The site on this DUF5615 domain-containing protein poses a mixed chemical problem. It runs from a helix through a short loop into a strand, placing arginines and glutamates beside small and branched hydrophobic residues. An antibody Fv must cover the nonpolar surface while leaving the charges and exposed backbone with polar partners or access to water.

Target sequence: MKFLIDANLPDQLTREFVDAGHECTHVETILPRYSPDTTIARIANETGAVVVSRDSDYAQFSRDGLLTAPLIWVRLGNLRRAALAAAIRSRLPAIINSIEAGERIIVIR

Starting Fv: VH: EVQLQQSGAELVRAGSSVKMSCKASGYTFTFYAINWVKQRPGQGLEWIGYINPDKGSTKYNEKFKGKTTLTVDKSSSTAYMQLRSLTSEDSAVYFCARMINLFASDEGYYWGQGTTLTVSS VL: DISMTQGTSSLSARLGDRVTISCRASQDISNGLNWYQQKPDGTVSLLIYYADYLASGVPSRFSGSGSGTDYSLTISTLEQEDIATYFCQQSYLLPYTFGGGTKLEIK

In silico complex, binder last:
């Protein structure tokens, strides 16, 4: 499965997805800083990548049909990077199951 | 109002097949998996599997592979479960459900009323 | 498969009592734990999801707690309408699995 991590999340999250056997790219490795959310959504749709972001705008894009790729919406509080990574790692099997079942918006809370 | 309306009770002979239905209304059918759950009288609940209504892809509990086929008709927003080679062990109430996942985007969940299957010898 | 064990299959309590129903998973399920109520008429309703989130429309006397392998459902003040069977269910790994149920009766 392919994942695309938005700029509002740390690059180190890519390791959690890669360690689980997935492809993962942080948007800042392929796009200018502060690229519009609509650009990121278009790339996700074209590549089939799951968007990973804190930004509620992607949830609205999914409801509006602008984002057809799945969304992982991180609504965890202001965690330190290590705690955030651990939270994703522990939940990742269930996240993958939800995406495969057809859930478009996966909320991490 | 969201509803999962299941087909009526079935009385069928051992060795035959049965196909029951689950009609969804009040939400976008293709956005959520339809799960199927078995409950024998006075016993617990067993997850049979789910179907992704958009792709038609399925996941089965290994215990029910070969027994069960899940399908959907998108045009009527209806999920189906077929059981084959029926035995008395298949006598149960069967639920369809939109179950909340660990990470659901909304709190929406819904269970059908159940379909009672009685398998006679 | 992850087995789910509920500590008792039946429980009697008085109106107004605080009731706790336990559930144990055979492995860490990272709060991927739901609680269901099945009324005597067979109707199944979600009470709690993700271990401690109250489902919409569920009275605040219900709460969930726990982590790792050990989880609990609590009814702070038992009411007549709470006569039901309560099931835990893990949603962490496929196949999803249920506890055996706890039948709650008013004595």
């Amino acid at each position: 499965m392919k994942f695309l991590i938005d700029a509002n999340l740390p690059d180190q999250l890519t390791r959690e997805f890669v360690d689980a056997g997935h492809e993962c790219t942080h948007v800042e490795t392929i796009l200018p800083r502060y690229s519009p959310d609509t650009t990121i959504a278009r790339i996700a749709n074209e590549t089939g990548a799951v968007v990973v972001s804190r930004d509620s705008d992607y949830a609205q894009f999914s409801r509006d049909g602008l984002l057809t790729a799945p969304l992982i919406w991180v609504r965890l509080g202001n965690l330190r990077r290590a705690a955030l990574a651990a939270a994703i790692r522990s939940r990742l099997p269930a996240i993958i199951n939800s995406i495969e079942a057809g859930e478009r918006i996966i909320v991490i809370r | 109002e969201v509803q999962l309306q299941q087909s009526g009770a079935e009385l069928v002979r051992a060795g035959s097949s049965v196909k029951m239905s689950c009609k969804a209304s009040g939400y976008t059918f293709t956005f959520y998996a339809i799960n199927w759950v078995k409950q024998r009288p006075g016993q617990g609940l067993e997850w049979i599997g789910y179907i992704n209504p958009d792709k038609g892809s399925t996941k089965y509990n290994e215990k029910f592979k070969g027994k069960t086929t899940l399908t959907v008709d998108k045009s009527s927003s209806t999920a189906y479960m077929q059981l084959r080679s029926l035995t008395s062990e298949d006598s149960a109430v069967y639920f369809c459900a939109r179950m909340i996942n660990l990470f659901a985007s909304d709190e929406g969940y819904y269970w059908g009323q159940g379909t009672t299957l009685t398998v006679s010898s | 498969d992850i087995s789910m064990t509920q500590g008792t299959s039946s429980l009697s309590a008085r109106l107004g009592d605080r009731v706790t129903i336990s559930c144990r998973a055979s492995q860490d399920i990272s709060n991927g734990l739901n609680w269901y109520q099945q009324k005597p008429d067979g109707t199944v309703s979600l009470l709690i999801y993700y271990a401690d989130y109250l489902a919409s429309g569920v009275p605040s006397r219900f709460s969930g707690s726990g982590s790792g392998t050990d989880y609990s459902l609590t009814i702070s003040t038992l009411e007549q309408e709470d006569i039901a069977t309560y099931f835990c269910q893990q949603s962490y790994l496929l196949p999803y699995t249920f506890g055996g149920g706890t039948k709650l009766e008013i004595k």

Numbering is sequential along each chain, and antibody residues are marked heavy or light; all others are the target's. Structures and binding outcomes alike are computational predictions, and none has been measured.

Initially, heavy CDR-H1 and CDR-H2 face the helix end and loop, CDR-H3 reaches the strand, and light CDR-L3 lies along the helix. Each variant is compared with the parent sequence, the best design up to that point.

## Variant 1

Heavy N52W replaces a CDR-H2 asparagine that hydrogen-bonds to the Glu100 backbone and rests against Ala101. Light Y50L, in CDR-L2, replaces a tyrosine that grazes Arg91 and Arg109. Predicted binding is greatly reduced, and no reliable pose emerges. An indole may fit poorly where a small amide meets the backbone, although either mutation could be responsible.

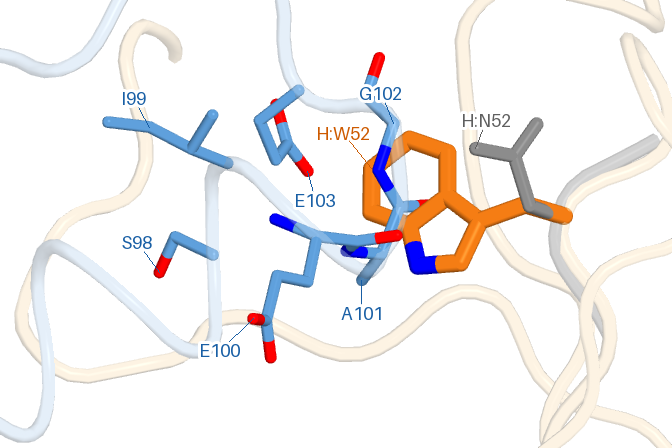
Heavy N52W, superposed on the parent pose near target Ser98 to Glu103, with the old side chain gray, the new one orange and target residues blue. Dashes in these pictures mark polar contacts in a single prediction; only those that persist from model to model count as bonds in the text.

## Variant 2

Three heavy mutations are combined: F31D and A33I in CDR-H1, and D54W in CDR-H2. In the parent, heavy Phe31 lies against Arg104, heavy Ala33 meets Ala101, and heavy Asp54 only brushes Arg104. The combination is expected to reduce affinity sharply, and the complex cannot be modelled with confidence. Crowding beside Ala101 and loss of the ring at Arg104 are plausible contributors.

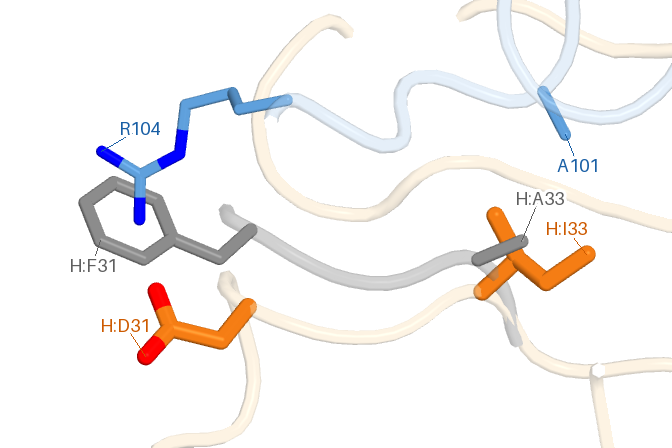
Heavy F31D and A33I with target Ala101 and Arg104.

## Variant 3

Heavy A33W and Y50L alter two residues that contact Ala101; heavy Tyr50, in CDR-H2, also hydrogen-bonds to its backbone. Predicted binding falls steeply, leaving no dependable pose. Leucine cannot supply that bond, and tryptophan may need more room than the helix end allows.

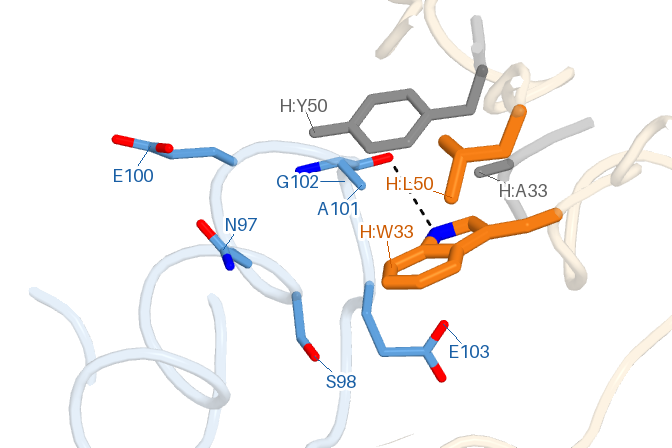
Heavy A33W and Y50L beside target Asn97, Ser98 and Glu100 to Glu103.

## Variant 4

Heavy F31V, heavy Y50V and light Y92H replace the rings contacting Arg104, Ala101 and Pro93, respectively. The two tyrosines also hydrogen-bond to backbone, heavy Tyr50 at Ala101 and light Tyr92, in CDR-L3, at Ser90. Expected affinity is much lower, and the Fv has no well-defined placement. Shortening all three side chains probably sacrifices both packing and hydrogen bonds, in unknown proportions.

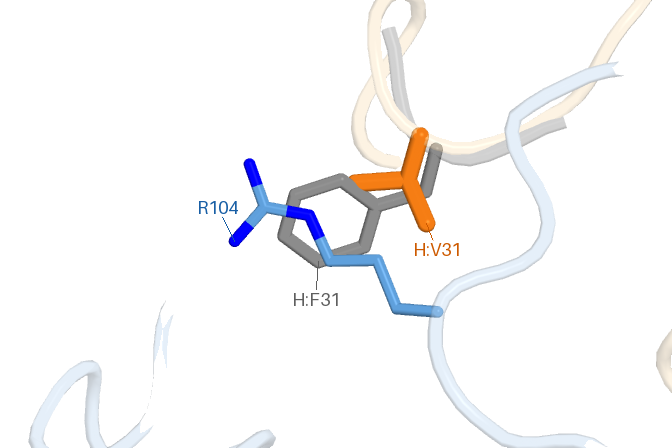
Heavy F31V, superposed on the parent pose, with target Arg104.

## Variant 5

Heavy N101L replaces a CDR-H3 asparagine that touches and hydrogen-bonds to Glu103. Light S30N, in CDR-L1, and light Y50F change residues with marginal contacts, the first to Ser90 and the second to Arg91 and Arg109. Predicted binding is essentially unchanged. Heavy Leu101 lies against Ser98 and Glu103, light Phe50 meets Arg91, and light Asn30 still only skims Ser90. The lost hydrogen bond may be dispensable, or offset by the new packing.

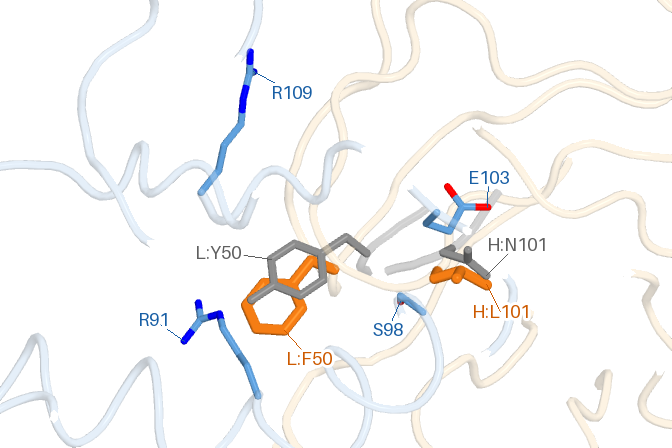
Heavy N101L and light Y50F with target Arg91, Ser98, Glu103 and Arg109.

## Variant 6

Heavy N101G removes the side chain bonded to Glu103, while light S30V enlarges the residue that skims Ser90. Together they are expected to enhance affinity, and this variant becomes the parent sequence. Heavy Gly101 has no persistent contact, but light Val30 now meets Arg91 and light Tyr92 reaches Ala94. Closer light-chain packing or a more accommodating CDR-H3 could explain the gain.

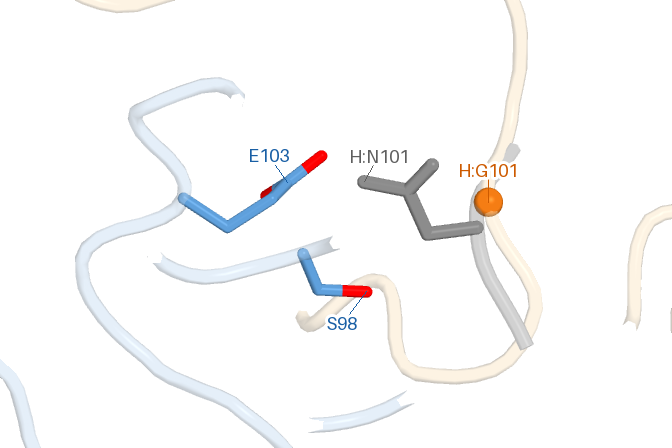
Heavy N101G with target Ser98 and Glu103.

## Variant 7

Heavy K59Y, in CDR-H2, replaces a lysine that forms a salt bridge with Glu100. Light V30I extends the residue against Arg91, and light Y92E replaces the tyrosine that contacts Ala94 and bonds to the Ser90 backbone. Predicted binding is strongly reduced, with no credible pose. Losing the salt bridge may contribute, as may placing a carboxylate near a backbone carbonyl and a nonpolar helix face.

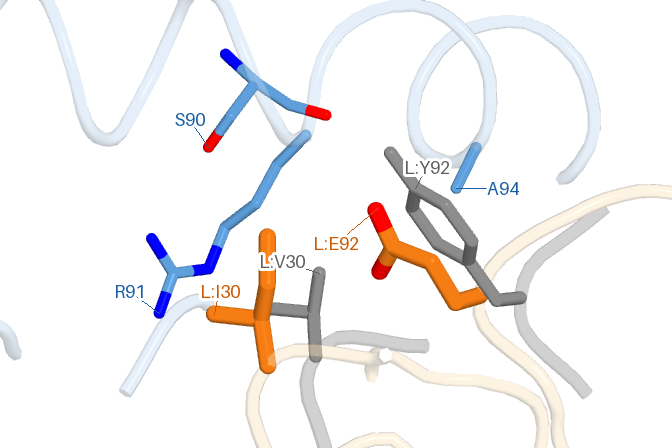
Light Y92E and V30I with target Ser90, Arg91 and Ala94.

## Variant 8

Heavy F31W, heavy Y32H and light G32Y all fall in the first CDRs. Heavy Phe31 now only brushes Gly102 and Arg104, and neither residue 32 makes a lasting contact. Predicted binding is improved, and all three mutations are carried forward.

Heavy Trp31 lies against Arg63 and Arg104, heavy His32 touches and hydrogen-bonds to Glu103, and light Tyr32 meets Arg91. The pose shifts: the heavy Ala33 backbone bonds to Glu103 and light Tyr53 contacts Arg109, while heavy Phe103 leaves Arg91, Ala94 and Ile95. Broad rings suit arginine's flat, charged group, and histidine can donate a hydrogen bond to glutamate, so each mutation could contribute.

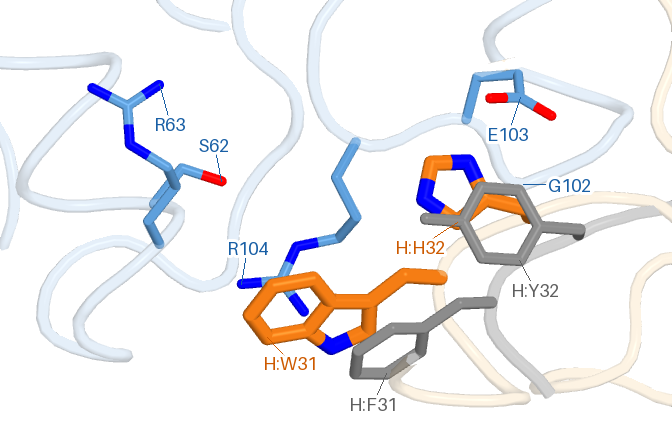
Heavy F31W and Y32H with target Ser62, Arg63 and Gly102 to Arg104.

## Variant 9

Light Y92W alone replaces the tyrosine that bonds to the Ser90 backbone and contacts Ala94. It is expected to reduce affinity severely. The tryptophan lies against Arg91 instead, and light Val30 and Tyr32 lose their packing there. New contacts, from heavy Phe103 to Ile106 and a hydrogen bond from light Tyr32 to Arg91, evidently do not compensate. The position seems to need tyrosine's particular shape and hydroxyl reach.

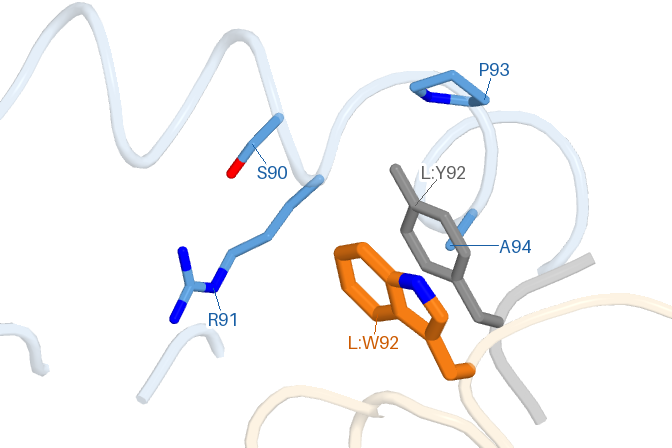
Light Y92W with target Ser90, Arg91, Pro93 and Ala94.

## Variant 10

Heavy A33G removes the methyl group against Ala101 from a residue whose backbone bonds to Glu103. Predicted binding is improved, giving a new parent sequence. The Glu103 bond persists, and two backbone-to-backbone hydrogen bonds appear, from heavy Trp31 to Arg104 and heavy His32 to Gly102. Heavy Tyr50 also gains contact with Glu100. Even a methyl group apparently holds CDR-H1 away from the target loop.

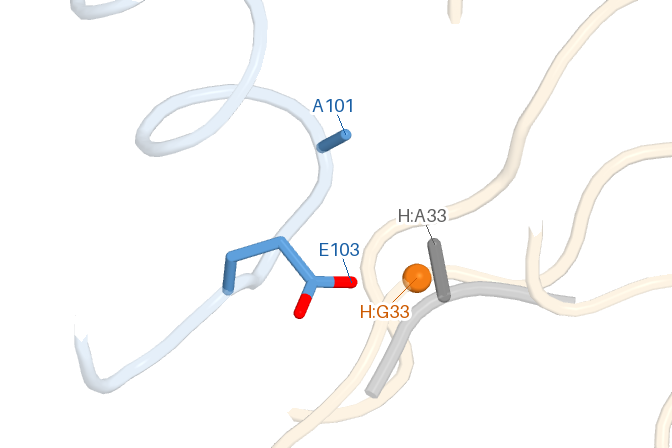
Heavy A33G with target Ala101 and Glu103.

## Variant 11

Heavy G33Y adds a ring at the glycine whose backbone bonds to Glu103. Expected affinity drops markedly, and no trustworthy pose is obtained. This single mutation supports the inference from the isoleucine and tryptophan variants that position 33 has little room.

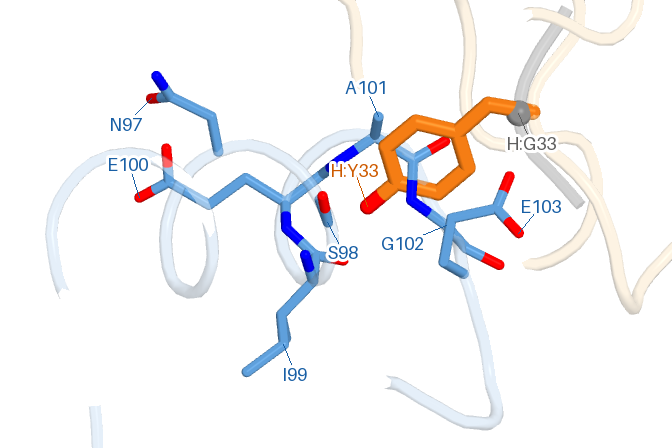
Heavy G33Y, superposed on the parent pose, with target Asn97 to Glu103.

## Variant 12

Heavy W31F shrinks the ring against Arg63 and Arg104, heavy G33S adds a side chain beside the backbone bond to Glu103, and heavy A104V enlarges a CDR-H3 residue that grazes Arg109. Predicted binding is reduced. Heavy Ser33 contacts Ala101 and adds a hydrogen bond to Glu103, but heavy Phe31 keeps only the Arg104 packing and heavy Val104 has no stable contact. Both CDR-H1 backbone-to-backbone bonds disappear, as does packing of heavy Tyr50 on Glu100 and heavy Asn52 on Gly102. The serine may push the loops apart, though its effect is not isolated.

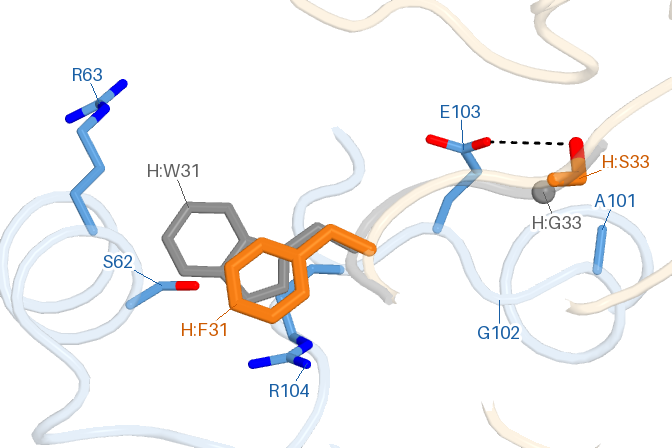
Heavy W31F and G33S with target Ser62, Arg63 and Ala101 to Arg104.

## Variant 13

Heavy F103Y adds a hydroxyl to a CDR-H3 ring that now lightly touches Ile105, Val107 and Arg109. Predicted binding stays about the same, and the parent is retained. The tyrosine lies against Val107, Ile108 and Arg109 without gaining a hydrogen bond, suggesting that either ring serves here.

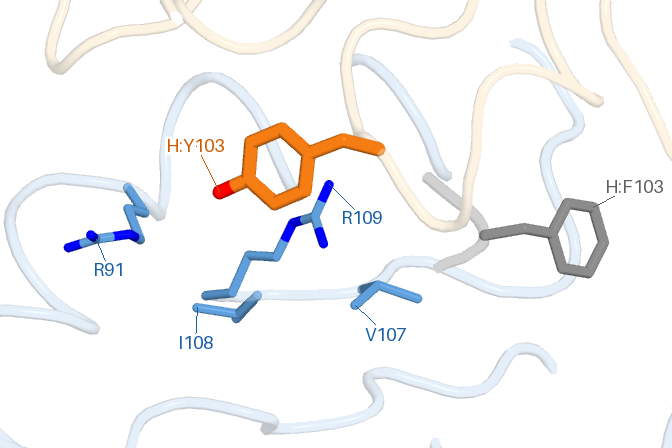
Heavy F103Y, with the parent superposed on the variant pose, near target Arg91 and Val107 to Arg109.

## Variant 14

Heavy L102G removes a CDR-H3 leucine that contacts Ile106 and Val107 and pairs with the Val107 backbone. The mutation is expected to enhance affinity and joins the parent sequence. The glycine makes no sustained contact, and heavy Ile100 loses its packing against Glu103. The contacts do not explain the gain; relief of loop strain is one possibility.

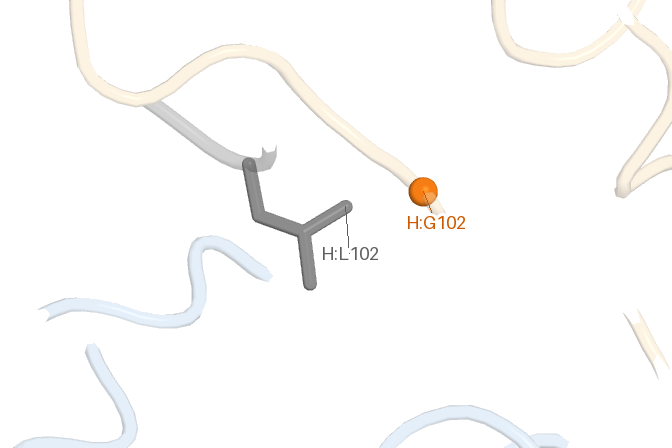
Heavy L102G, with the parent superposed on the variant pose and no target residue close enough to be drawn.

## Variant 15

Heavy G101R introduces a long, charged side chain where glycine just brushes Ala94 and Ser98. Predicted binding is reduced, even though the arginine touches and hydrogen-bonds to Ser98 and forms a salt bridge with Glu103. Desolvating the charge or restricting the loop may cost more than these contacts return.

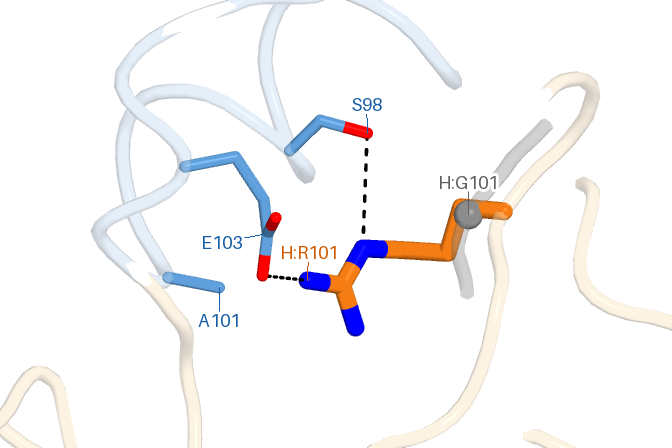
Heavy G101R with target Ser98, Ala101 and Glu103.

## Variant 16

Heavy A104P changes a residue that grazes Val107, light Y32W enlarges the ring against Arg91 and Ala94, and light Y92S shortens the tyrosine that contacts Pro93 and bonds to the Ser90 backbone. A large loss of affinity is predicted. Light Trp32 keeps both contacts, heavy Pro104 stays peripheral, and light Ser92 only skims Pro93 and Asn97. Light Tyr49 gains a hydrogen bond to Arg109, and light Tyr50 packs against Arg91. Serine's short reach is a likely cause, consistent with every other replacement of light Tyr92, though the accompanying mutations may contribute.

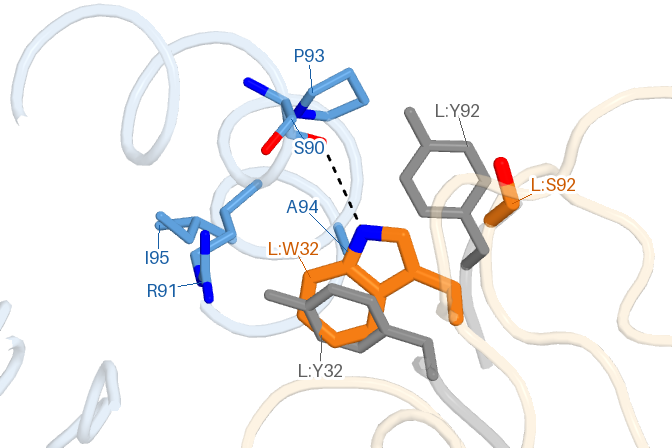
Light Y32W and Y92S with target Ser90, Arg91 and Pro93 to Ile95.

## Final design and site preferences

The best design is variant 14, carrying heavy F31W, Y32H, A33G, N101G and L102G with light S30V and G32Y. Its predicted binding is greatly improved over the start, and its interface is modelled with confidence.

Final Fv: VH: EVQLQQSGAELVRAGSSVKMSCKASGYTFTWHGINWVKQRPGQGLEWIGYINPDKGSTKYNEKFKGKTTLTVDKSSSTAYMQLRSLTSEDSAVYFCARMIGGFASDEGYYWGQGTTLTVSS VL: DISMTQGTSSLSARLGDRVTISCRASQDIVNYLNWYQQKPDGTVSLLIYYADYLASGVPSRFSGSGSGTDYSLTISTLEQEDIATYFCQQSYLLPYTFGGGTKLEIK

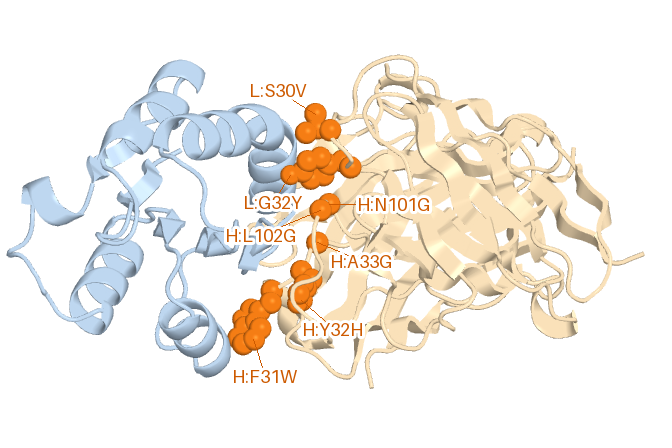
The final complex, with the target pale blue, the Fv pale orange and side chains that differ from the start as orange spheres.

The predictions favor close backbone pairing between CDR-H1 and target Gly102 to Arg104. Glycine at heavy 33 appears to permit this, alongside a broad ring at heavy 31 for Arg63 and Arg104 and a hydrogen-bonding histidine at heavy 32 for Glu103. Heavy Tyr50 and Asn52 cover the helix end, although neither is tested alone.

Along the helix, the models favor tyrosine at light 92 to reach the Ser90 backbone, supported by light Val30, the ring of light Tyr32 on Arg91 and Ala94, and light Leu94 on Asn97. CDR-H3 fares best with glycines at heavy 101 and 102, and accepts phenylalanine or tyrosine at heavy 103 against Val107 to Arg109. The predictions argue against bulk at heavy 33, replacement of light Tyr92, and arginine at heavy 101, despite the salt bridge it offers.